# Side-chain replacements in a minibinder against KdsD

The target is arabinose 5-phosphate isomerase KdsD.

Target sequence: MLVQQILKSKGNDGVITIKPGTRVSEAAQILAERRIGGLVVSSDGETAEGILSERDIVRSLAVRGANCMQETVDEMMTRNPVCCTRQDSSDAVLTRMTDGRFRHMPVVEDGKLVGIVTIGDVVKARLQELAMEKSALEGMIMGH

Starting binder: MSERKEIKKEQYQRLKKKLEELYEEFSDFYNTEDDDIDEDFDRAFDSSKSKEQKEAVAKLDELFYREDDEDEKKLEEFRELFKEFKQ

Structure prediction before any mutation:
């Protein structure tokens, strides 16, 4: 399964980005309202300058205290995130996420941000694919 | 005919193995991601000086808990699918 197929299954509504200079508290609100675990930080909506996740915010709060909610997203974000393309395999993406200990990977095509995939998206798509393959094989075995 | 059925059974067992490998990879990630996050939330909440800050921390706690529940549901789906495999 390719990243392209995962993007299609989660809907092609564009990528939710936030600008550098946005307050961390605003980012937290967006994460909660949109029910997502991470945001792409981008000045122009086309480059993936960073990733900011709810886990990043919590760890920063735990280390530096609640005043870090007044910081900007570009002060807290993970810079130069690992990216993939539409043509990358879901297996390769999953292994990069698990080995690299991160949940979010921007999808970039010709230098342009076209989406985001999460470890949850990848696992869900793989589980669905395997469940469908199982049902198909069971039908063939029983039917000859 | 018998050979065709044996090939499909072999494909079925390979599919079970792929599912097991995916489960192990995700389960290992989930179980080793961050064991001290509850303490991180407690420290963040206790260090907050205003009602607004405490509400923001509570919102982050809710968001994390929702993501954690979704991950656990995926692990449950793996376990249920394993039960459906014959042999």
């Amino acid at each position: 399964m390719l990243v392209q197929q995962i993007l299609k299954s989660k809907g092609n509504d564009g990528v939710i980005t936030i600008k550098p200079g946005t307050r961390v508290s605003e980012a937290a609100q967006i994460l909660a309202e949109r029910r997502i675990g991470g945001l792409v930080v981008s000045s122009d909506g086309e480059t993936a300058e960073g990733i900011l996740s709810e886990r990043d915010i919590v760890r920063s709060l735990a280390v530096r205290g609640a005043n870090c909610m007044q910081e900007t997203v570009d002060e807290m974000m993970t810079r130069n995130p690992v990216c993939c393309t539409r043509q990358d395999s879901s297996d390769a993406v999953l292994t990069r996420m698990t080995d690299g200990r991160f949940r979010h990977m921007p999808v970039v095509e010709d230098g342009k941000l076209v989406g985001i995939v999460t470890i949850g998206d990848v696992v869900k798509a793989r589980l669905q694919e395997l469940a469908m393959e199982k049902s198909a094989l069971e039908g063939m075995i029983m039917g000859h | 005919m018998s050979e065709r059925k044996e090939i499909k059974k072999e494909q079925y067992q390979r599919l079970k193995k792929k599912l097991e490998e995916l489960y192990e990879e995700f389960s290992d990630f989930y179980n080793t991601e961050d064991d001290d996050i509850d303490e991180d939330f407690d420290r963040a909440f206790d260090s907050s000086k205003s009602k607004e800050q405490k509400e923001a921390v509570a919102k982050l706690d809710e968001l994390f808990y929702r993501e954690d529940d979704e991950d656990e549901k995926k692990l449950e789906e793996f376990r249920e699918l394993f039960k459906e495999f014959k042999q």

Every structure and every effect on binding described here is a computed prediction, not a measurement.

Trial 1. The p.Glu25Arg, p.Asp40Asn variant is predicted to bind the target better. In helix 1, Arg25 keeps glutamate's packing against target Leu94 and Thr98, loses a hydrogen bond to Thr95 and gains a salt bridge to Asp99. Binder residue 40 still rests on target Ala62. The new charge pairing plausibly helps, although neither replacement is tested alone. Both enter the baseline.

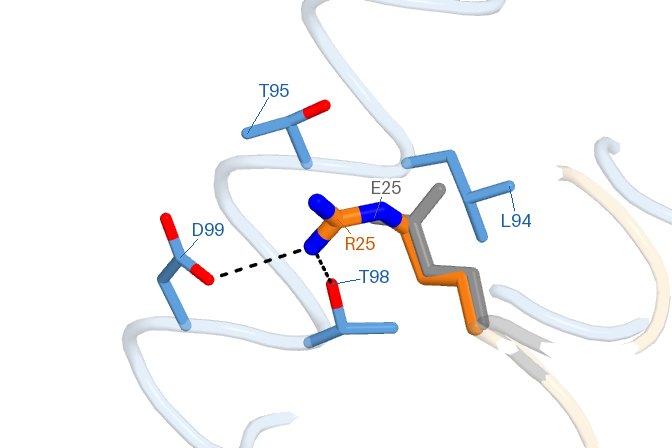
p.Glu25Arg beside target Leu94, Thr95, Thr98 and Asp99, with the old side chain gray, the new one orange and target residues blue. Throughout, dashed lines are the polar contacts of just the one model drawn; only those that persist from model to model count as bonds in the text.

Trial 2. With p.Lys5Glu, p.Ala56Ile, p.Lys59Gln and p.Leu63Asn, the baseline is expected to be outperformed. In helix 3, Ile56 reaches target Gln29 and Met69 as alanine scarcely could. Asn63 hydrogen-bonds to the backbone of target Leu31 and Ile36, where leucine only packed. Binder Glu5 and Gln59 make only glancing contact. Fuller packing and satisfied backbone groups may both contribute, and all four replacements are kept.

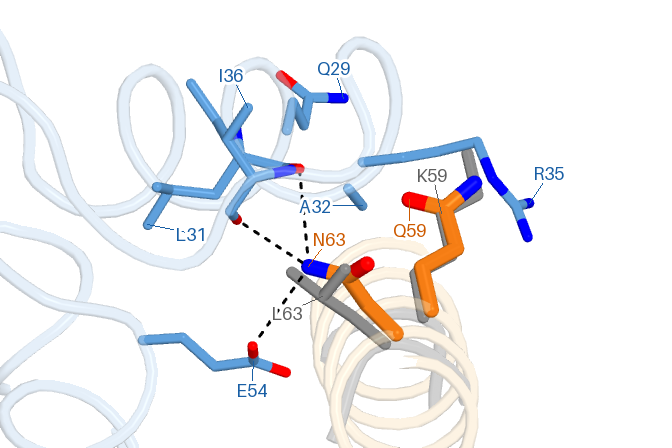
p.Leu63Asn and p.Lys59Gln near target Gln29, Leu31, Ala32, Arg35, Ile36 and Glu54.

Trial 3. For p.Thr32Tyr with p.Leu81Trp, the modelled interface binds far worse. Tyr32 packs on target Arg101 without threonine's hydrogen bonds. Trp81 keeps target Lys134 but loses Ala131, and binder Tyr12 parts from target Glu138. Either large ring may fit poorly. The baseline stands.

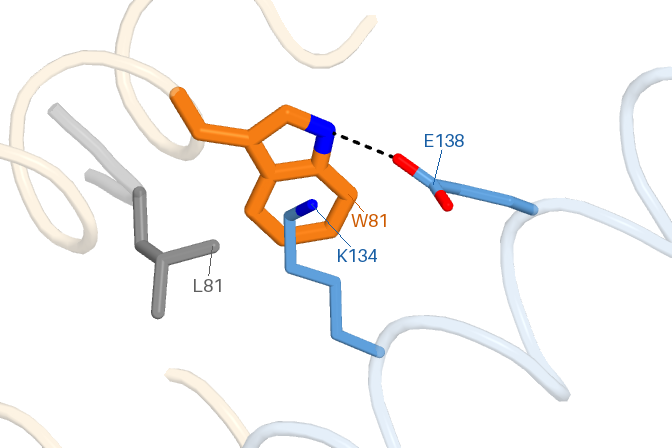
p.Leu81Trp with target Lys134 and Glu138, the old binder overlaid on the new pose.

Trial 4. The p.Asn63Val, p.Glu67Asp variant is predicted to bind worse and is set aside. Val63 touches target Ala32, but its side chain cannot make asparagine's hydrogen bonds to the target backbone. Asp67 retains the salt bridges to target Arg55 and Arg103, which makes position 63 the likelier source of the loss.

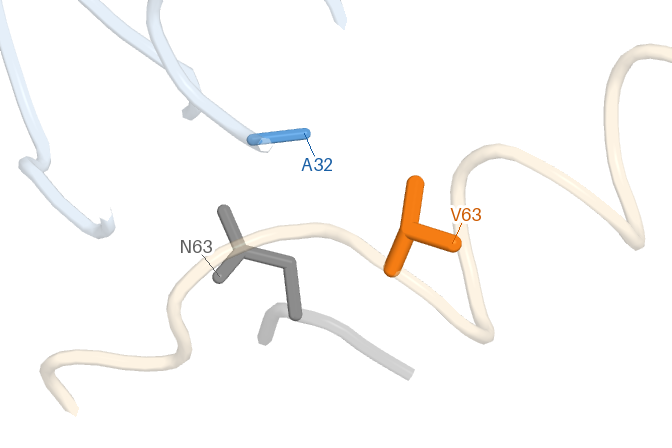
p.Asn63Val with target Ala32, the old binder overlaid on the new pose.

Trial 5. With p.Lys8Leu and p.Leu15Thr, the baseline is expected to be surpassed. In helix 1, Leu8 packs on target Met140 as well as Ile141, a hydrophobic patch that should suit leucine better than lysine. Thr15 gives up target Leu130 but hydrogen-bonds to Glu133. Either could account for the gain, and both join the baseline.

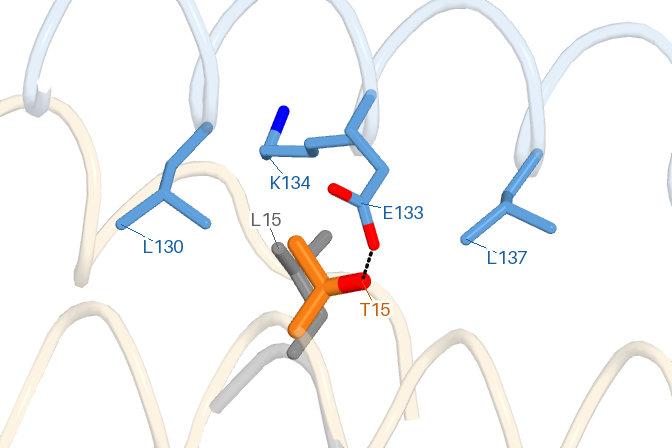
p.Leu15Thr among target Leu130, Glu133, Lys134 and Leu137.

Trial 6. For p.Thr32Trp with p.Lys74Leu, the computed interface binds about as well, and the baseline is retained. Trp32 trades the hydrogen bonds to target Arg101 for packing, while Leu74 keeps target Gly120 and Lys124 but loses Val123. Position 32 apparently tolerates a large ring, which shifts suspicion for trial 3 toward binder Trp81.

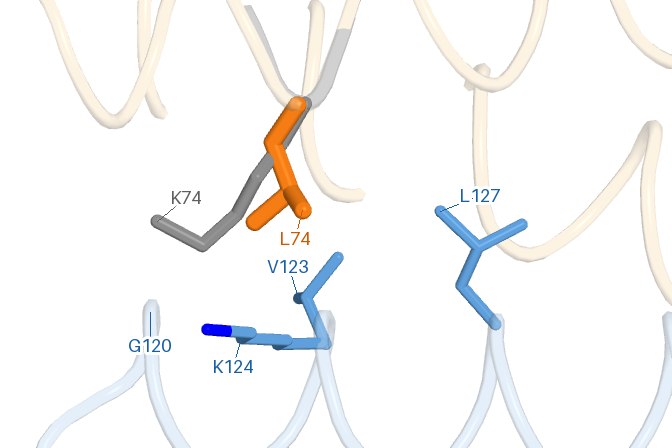
p.Lys74Leu beside target Gly120, Val123, Lys124 and Leu127.

Trial 7. The p.Arg66Gln, p.Glu77Val variant is predicted to bind about as well and is not adopted. Gln66 removes a like-charge approach to target Arg35, but also the hydrogen bond to its backbone and most of the packing. These effects may cancel. Val77 lies against target Leu127, as glutamate does.

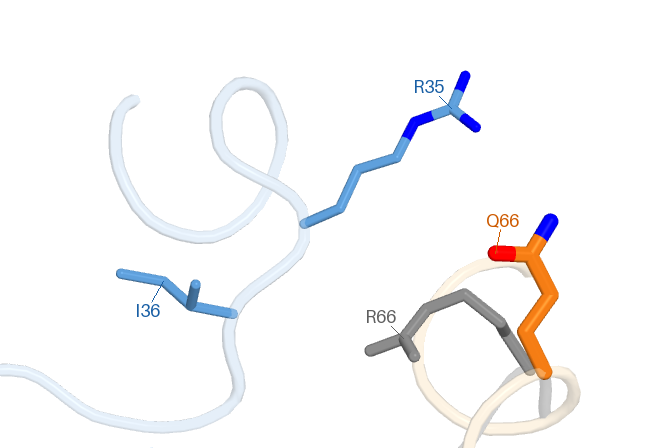
p.Arg66Gln near target Arg35 and Ile36.

Trial 8. With p.Leu19Met and p.Glu77Val, the baseline is expected to be matched, so it stays. Met19 takes over leucine's packing on target Leu130, and Val77 again meets target Leu127. Both contacts seem to need nonpolar surface more than a particular side chain.

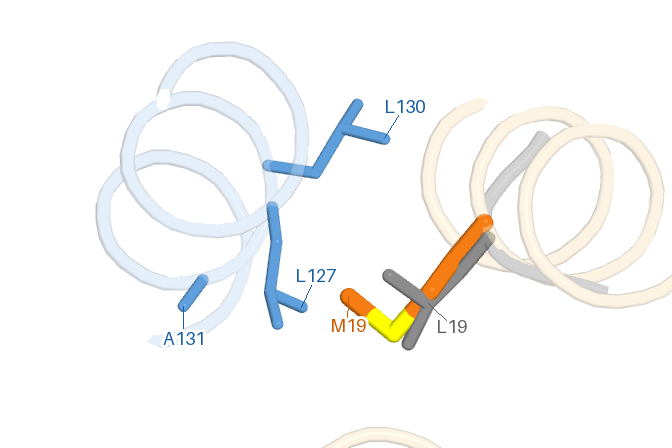
p.Leu19Met near target Leu127, Leu130 and Ala131.

Trial 9. For p.Glu52Trp with p.Leu81Tyr, the modelled interface binds worse, and both are dropped. Trp52 finds no lasting contact, where glutamate grazed target Gln29. Tyr81 keeps target Ala131 but loses Lys134. As in trial 3, a ring fails to reproduce leucine's packing on both, suggesting a preference for the smaller aliphatic shape.

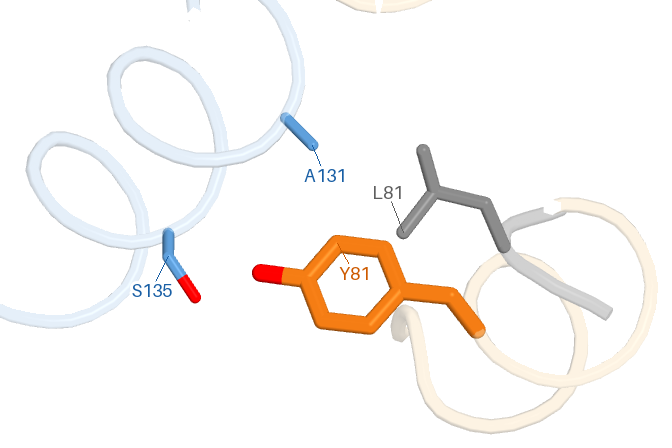
p.Leu81Tyr with target Ala131 and Ser135, the old binder overlaid on the new pose.

Trial 10. The p.Thr32Phe, p.Glu33Ala, p.Phe64Lys, p.Lys74Leu variant is predicted to bind worse and is discarded. Ala33, in a binder loop, forfeits salt bridges to target Arg55 and Arg103, while Lys64 brings positive charge near Arg55. Phe32 only packs on target Arg101, and Leu74 retains just target Lys124. Since similar changes at 32 and 74 are tolerated in trial 6, the charge changes are the stronger suspects.

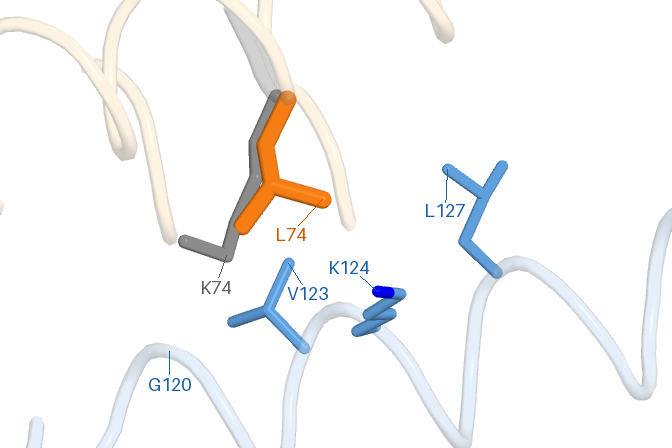
p.Lys74Leu with target Gly120, Val123, Lys124 and Leu127.

Trial 11. With p.Asn40Tyr, p.Gln59Glu, p.Asn63Gln and p.Leu81Lys, the baseline is expected to remain by far the better binder. The variant cannot be placed reliably on the target, so no new contacts explain the result. In the baseline, Asn63 hydrogen-bonds to target Leu31, Ile36 and Glu54, a network that a longer amide might disturb.

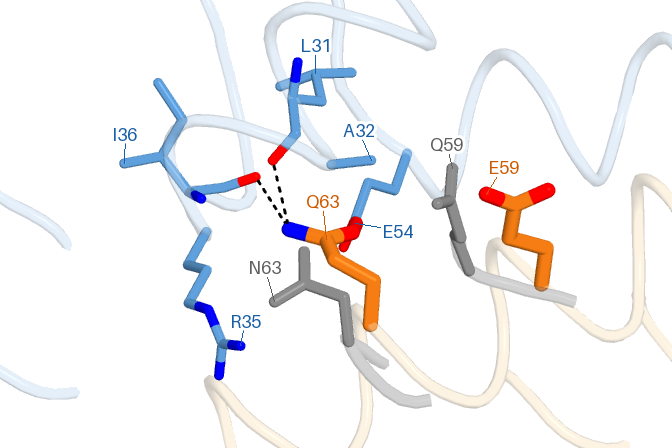
p.Asn63Gln and p.Gln59Glu near target Leu31, Ala32, Arg35, Ile36 and Glu54.

Trial 12. For p.Phe26Val with p.Phe29Asn, the computed interface binds far worse, and the baseline stands. In helix 1, Val26 keeps target Val123 but loses Ile119, while Asn29 loses target Arg101 and Arg103. Binder Glu67 also loses its salt bridge to Arg103. The rings probably cover the hydrophobic patch and support the neighboring arginines in a way that these smaller side chains cannot.

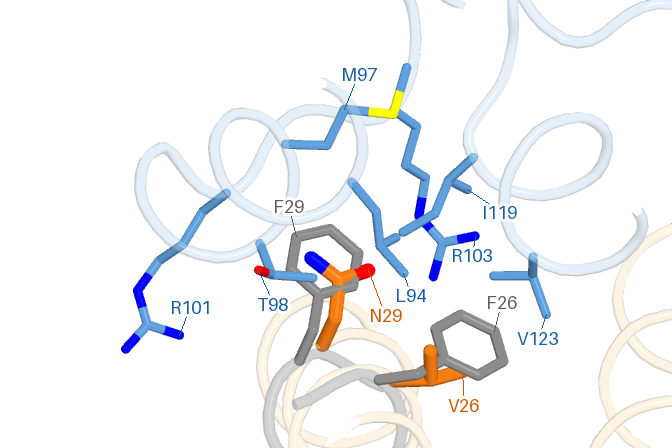
p.Phe29Asn and p.Phe26Val among target Leu94, Met97, Thr98, Arg101, Arg103, Ile119 and Val123.

Trial 13. The p.Asp34Leu, p.Ile56Leu variant is predicted to bind worse and is not kept. Leu34 gives up aspartate's salt bridge to target Arg55 and makes no steady contact in return. Leu56 preserves packing on target Gln29 and Met69 and adds Ala28, so the missing acid in the loop is the more plausible cause.

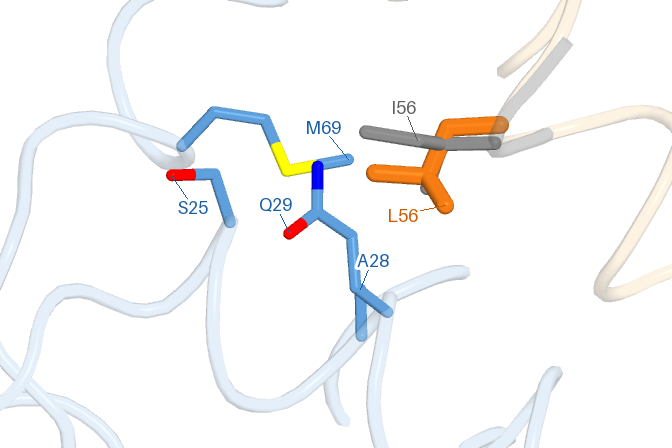
p.Ile56Leu near target Ser25, Ala28, Gln29 and Met69.

Trial 14. With p.Phe64Lys and p.Arg66Lys, the baseline is expected to stay ahead. Lys64 keeps the backbone hydrogen bond to target Glu54 but again places a positive charge by Arg55. Lys66 loses arginine's hydrogen bond and packing with target Arg35 while retaining the like charge. Repulsion at either site may contribute.

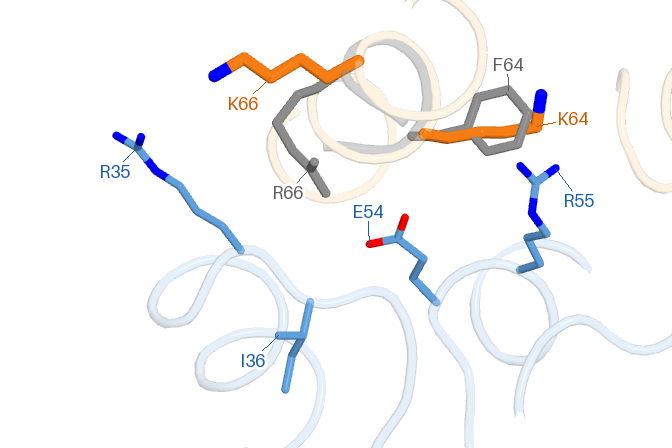
p.Phe64Lys and p.Arg66Lys beside target Arg35, Ile36, Glu54 and Arg55.

Trial 15. For p.Phe26Ile, p.Ala44Arg, p.Asn63Gln and p.Phe78Trp together, modelled binding is far worse, and none is kept. No dependable bound arrangement emerges, so contacts cannot identify the cause. The replacements alter both phenylalanines that meet target Val123, the alanine against target Leu61 and, as in trial 11, the hydrogen-bonding binder Asn63.

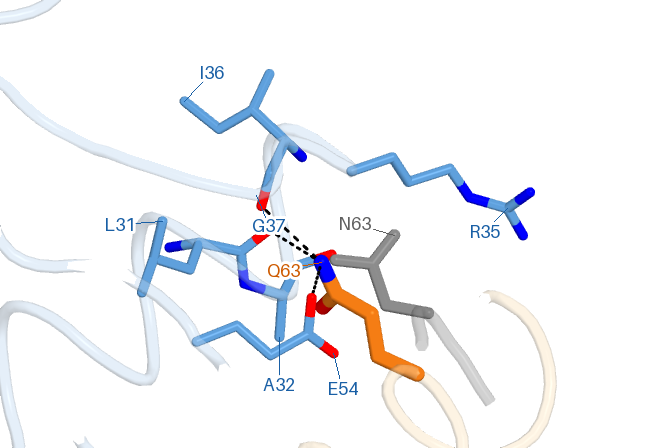
p.Asn63Gln near target Leu31, Ala32, Arg35, Ile36, Gly37 and Glu54.

Trial 16. The p.Ala44Leu, p.Ser48Tyr, p.Lys74Met, p.Phe85Trp variant is predicted to bind worse and is set aside. Leu44 adds packing on target Ala62, and Tyr48 on target Ala66. Met74 and Trp85 preserve their predecessors' contacts. A few contacts lapse elsewhere, including binder Arg43 with target Ala62, but these do not clearly explain the decline.

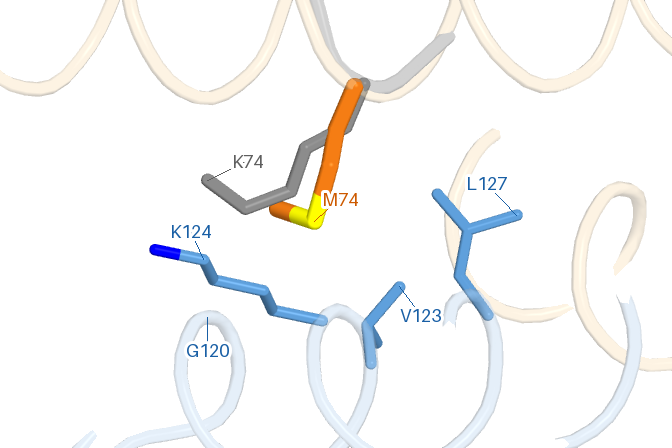
p.Lys74Met beside target Gly120, Val123, Lys124 and Leu127.

Trial 17. With p.Phe64Tyr and p.Phe85Gln, the baseline is expected to remain the better binder. Tyr64 keeps phenylalanine's contacts with target Glu54 and Arg55, whereas Gln85 only brushes target Lys134, where the ring packed. That lost packing may matter, although a cost from the added hydroxyl cannot be excluded.

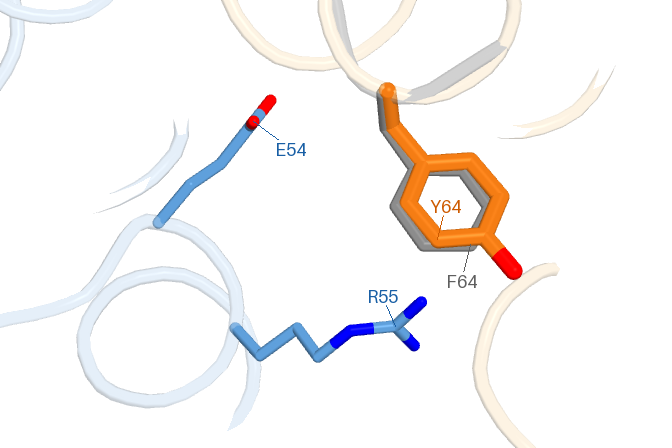
p.Phe64Tyr beside target Glu54 and Arg55.

The best design is that of trial 5, which is predicted to bind far better than the starting binder. It carries p.Lys5Glu, p.Lys8Leu, p.Leu15Thr, p.Glu25Arg, p.Asp40Asn, p.Ala56Ile, p.Lys59Gln and p.Leu63Asn.

Final binder: MSEREEILKEQYQRTKKKLEELYERFSDFYNTEDDDIDENFDRAFDSSKSKEQKEIVAQLDENFYREDDEDEKKLEEFRELFKEFKQ

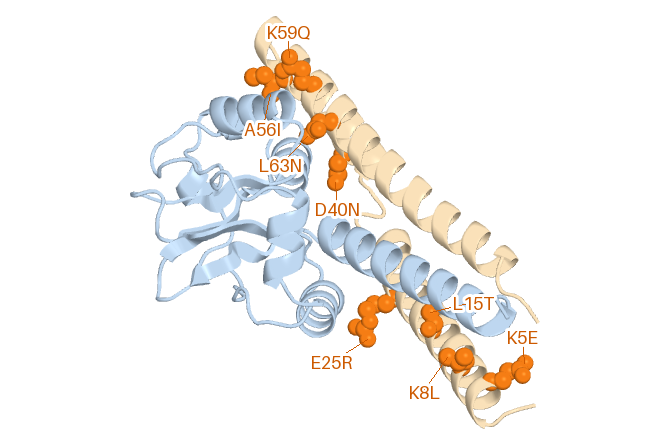
The whole final complex, with the target pale blue, the binder pale orange and side chains that differ from the start as orange spheres.

Although no replacement is tested alone, the predictions favor hydrophobic cover along the target's last helix. Binder Phe26 and Phe29 meet target Ile119, Phe26 and Phe78 meet Val123, Leu81 meets Ala131 and Lys134, and Leu8 meets Met140 and Ile141. On the other side of the interface, binder Ile56 supplies aliphatic packing against target Gln29 and Met69.

The predictions also favor acidic binder residues at 33, 34 and 67 facing the target's Arg55 and Arg103 patch, with a neutral phenylalanine at 64. Binder Asn63 suits the target backbone at Leu31 and Ile36, Thr15 suits target Glu133, and Arg25 suits the region around target Thr98 and Asp99. Binder positions 19, 32, 74 and 77 appear more permissive.

The changes to avoid, on these predictions, are shrinking the binder's rings at 26 and 29, removing its loop acids, placing lysine at 64, exchanging Asn63 for valine or glutamine, and putting a large aromatic side chain at 81.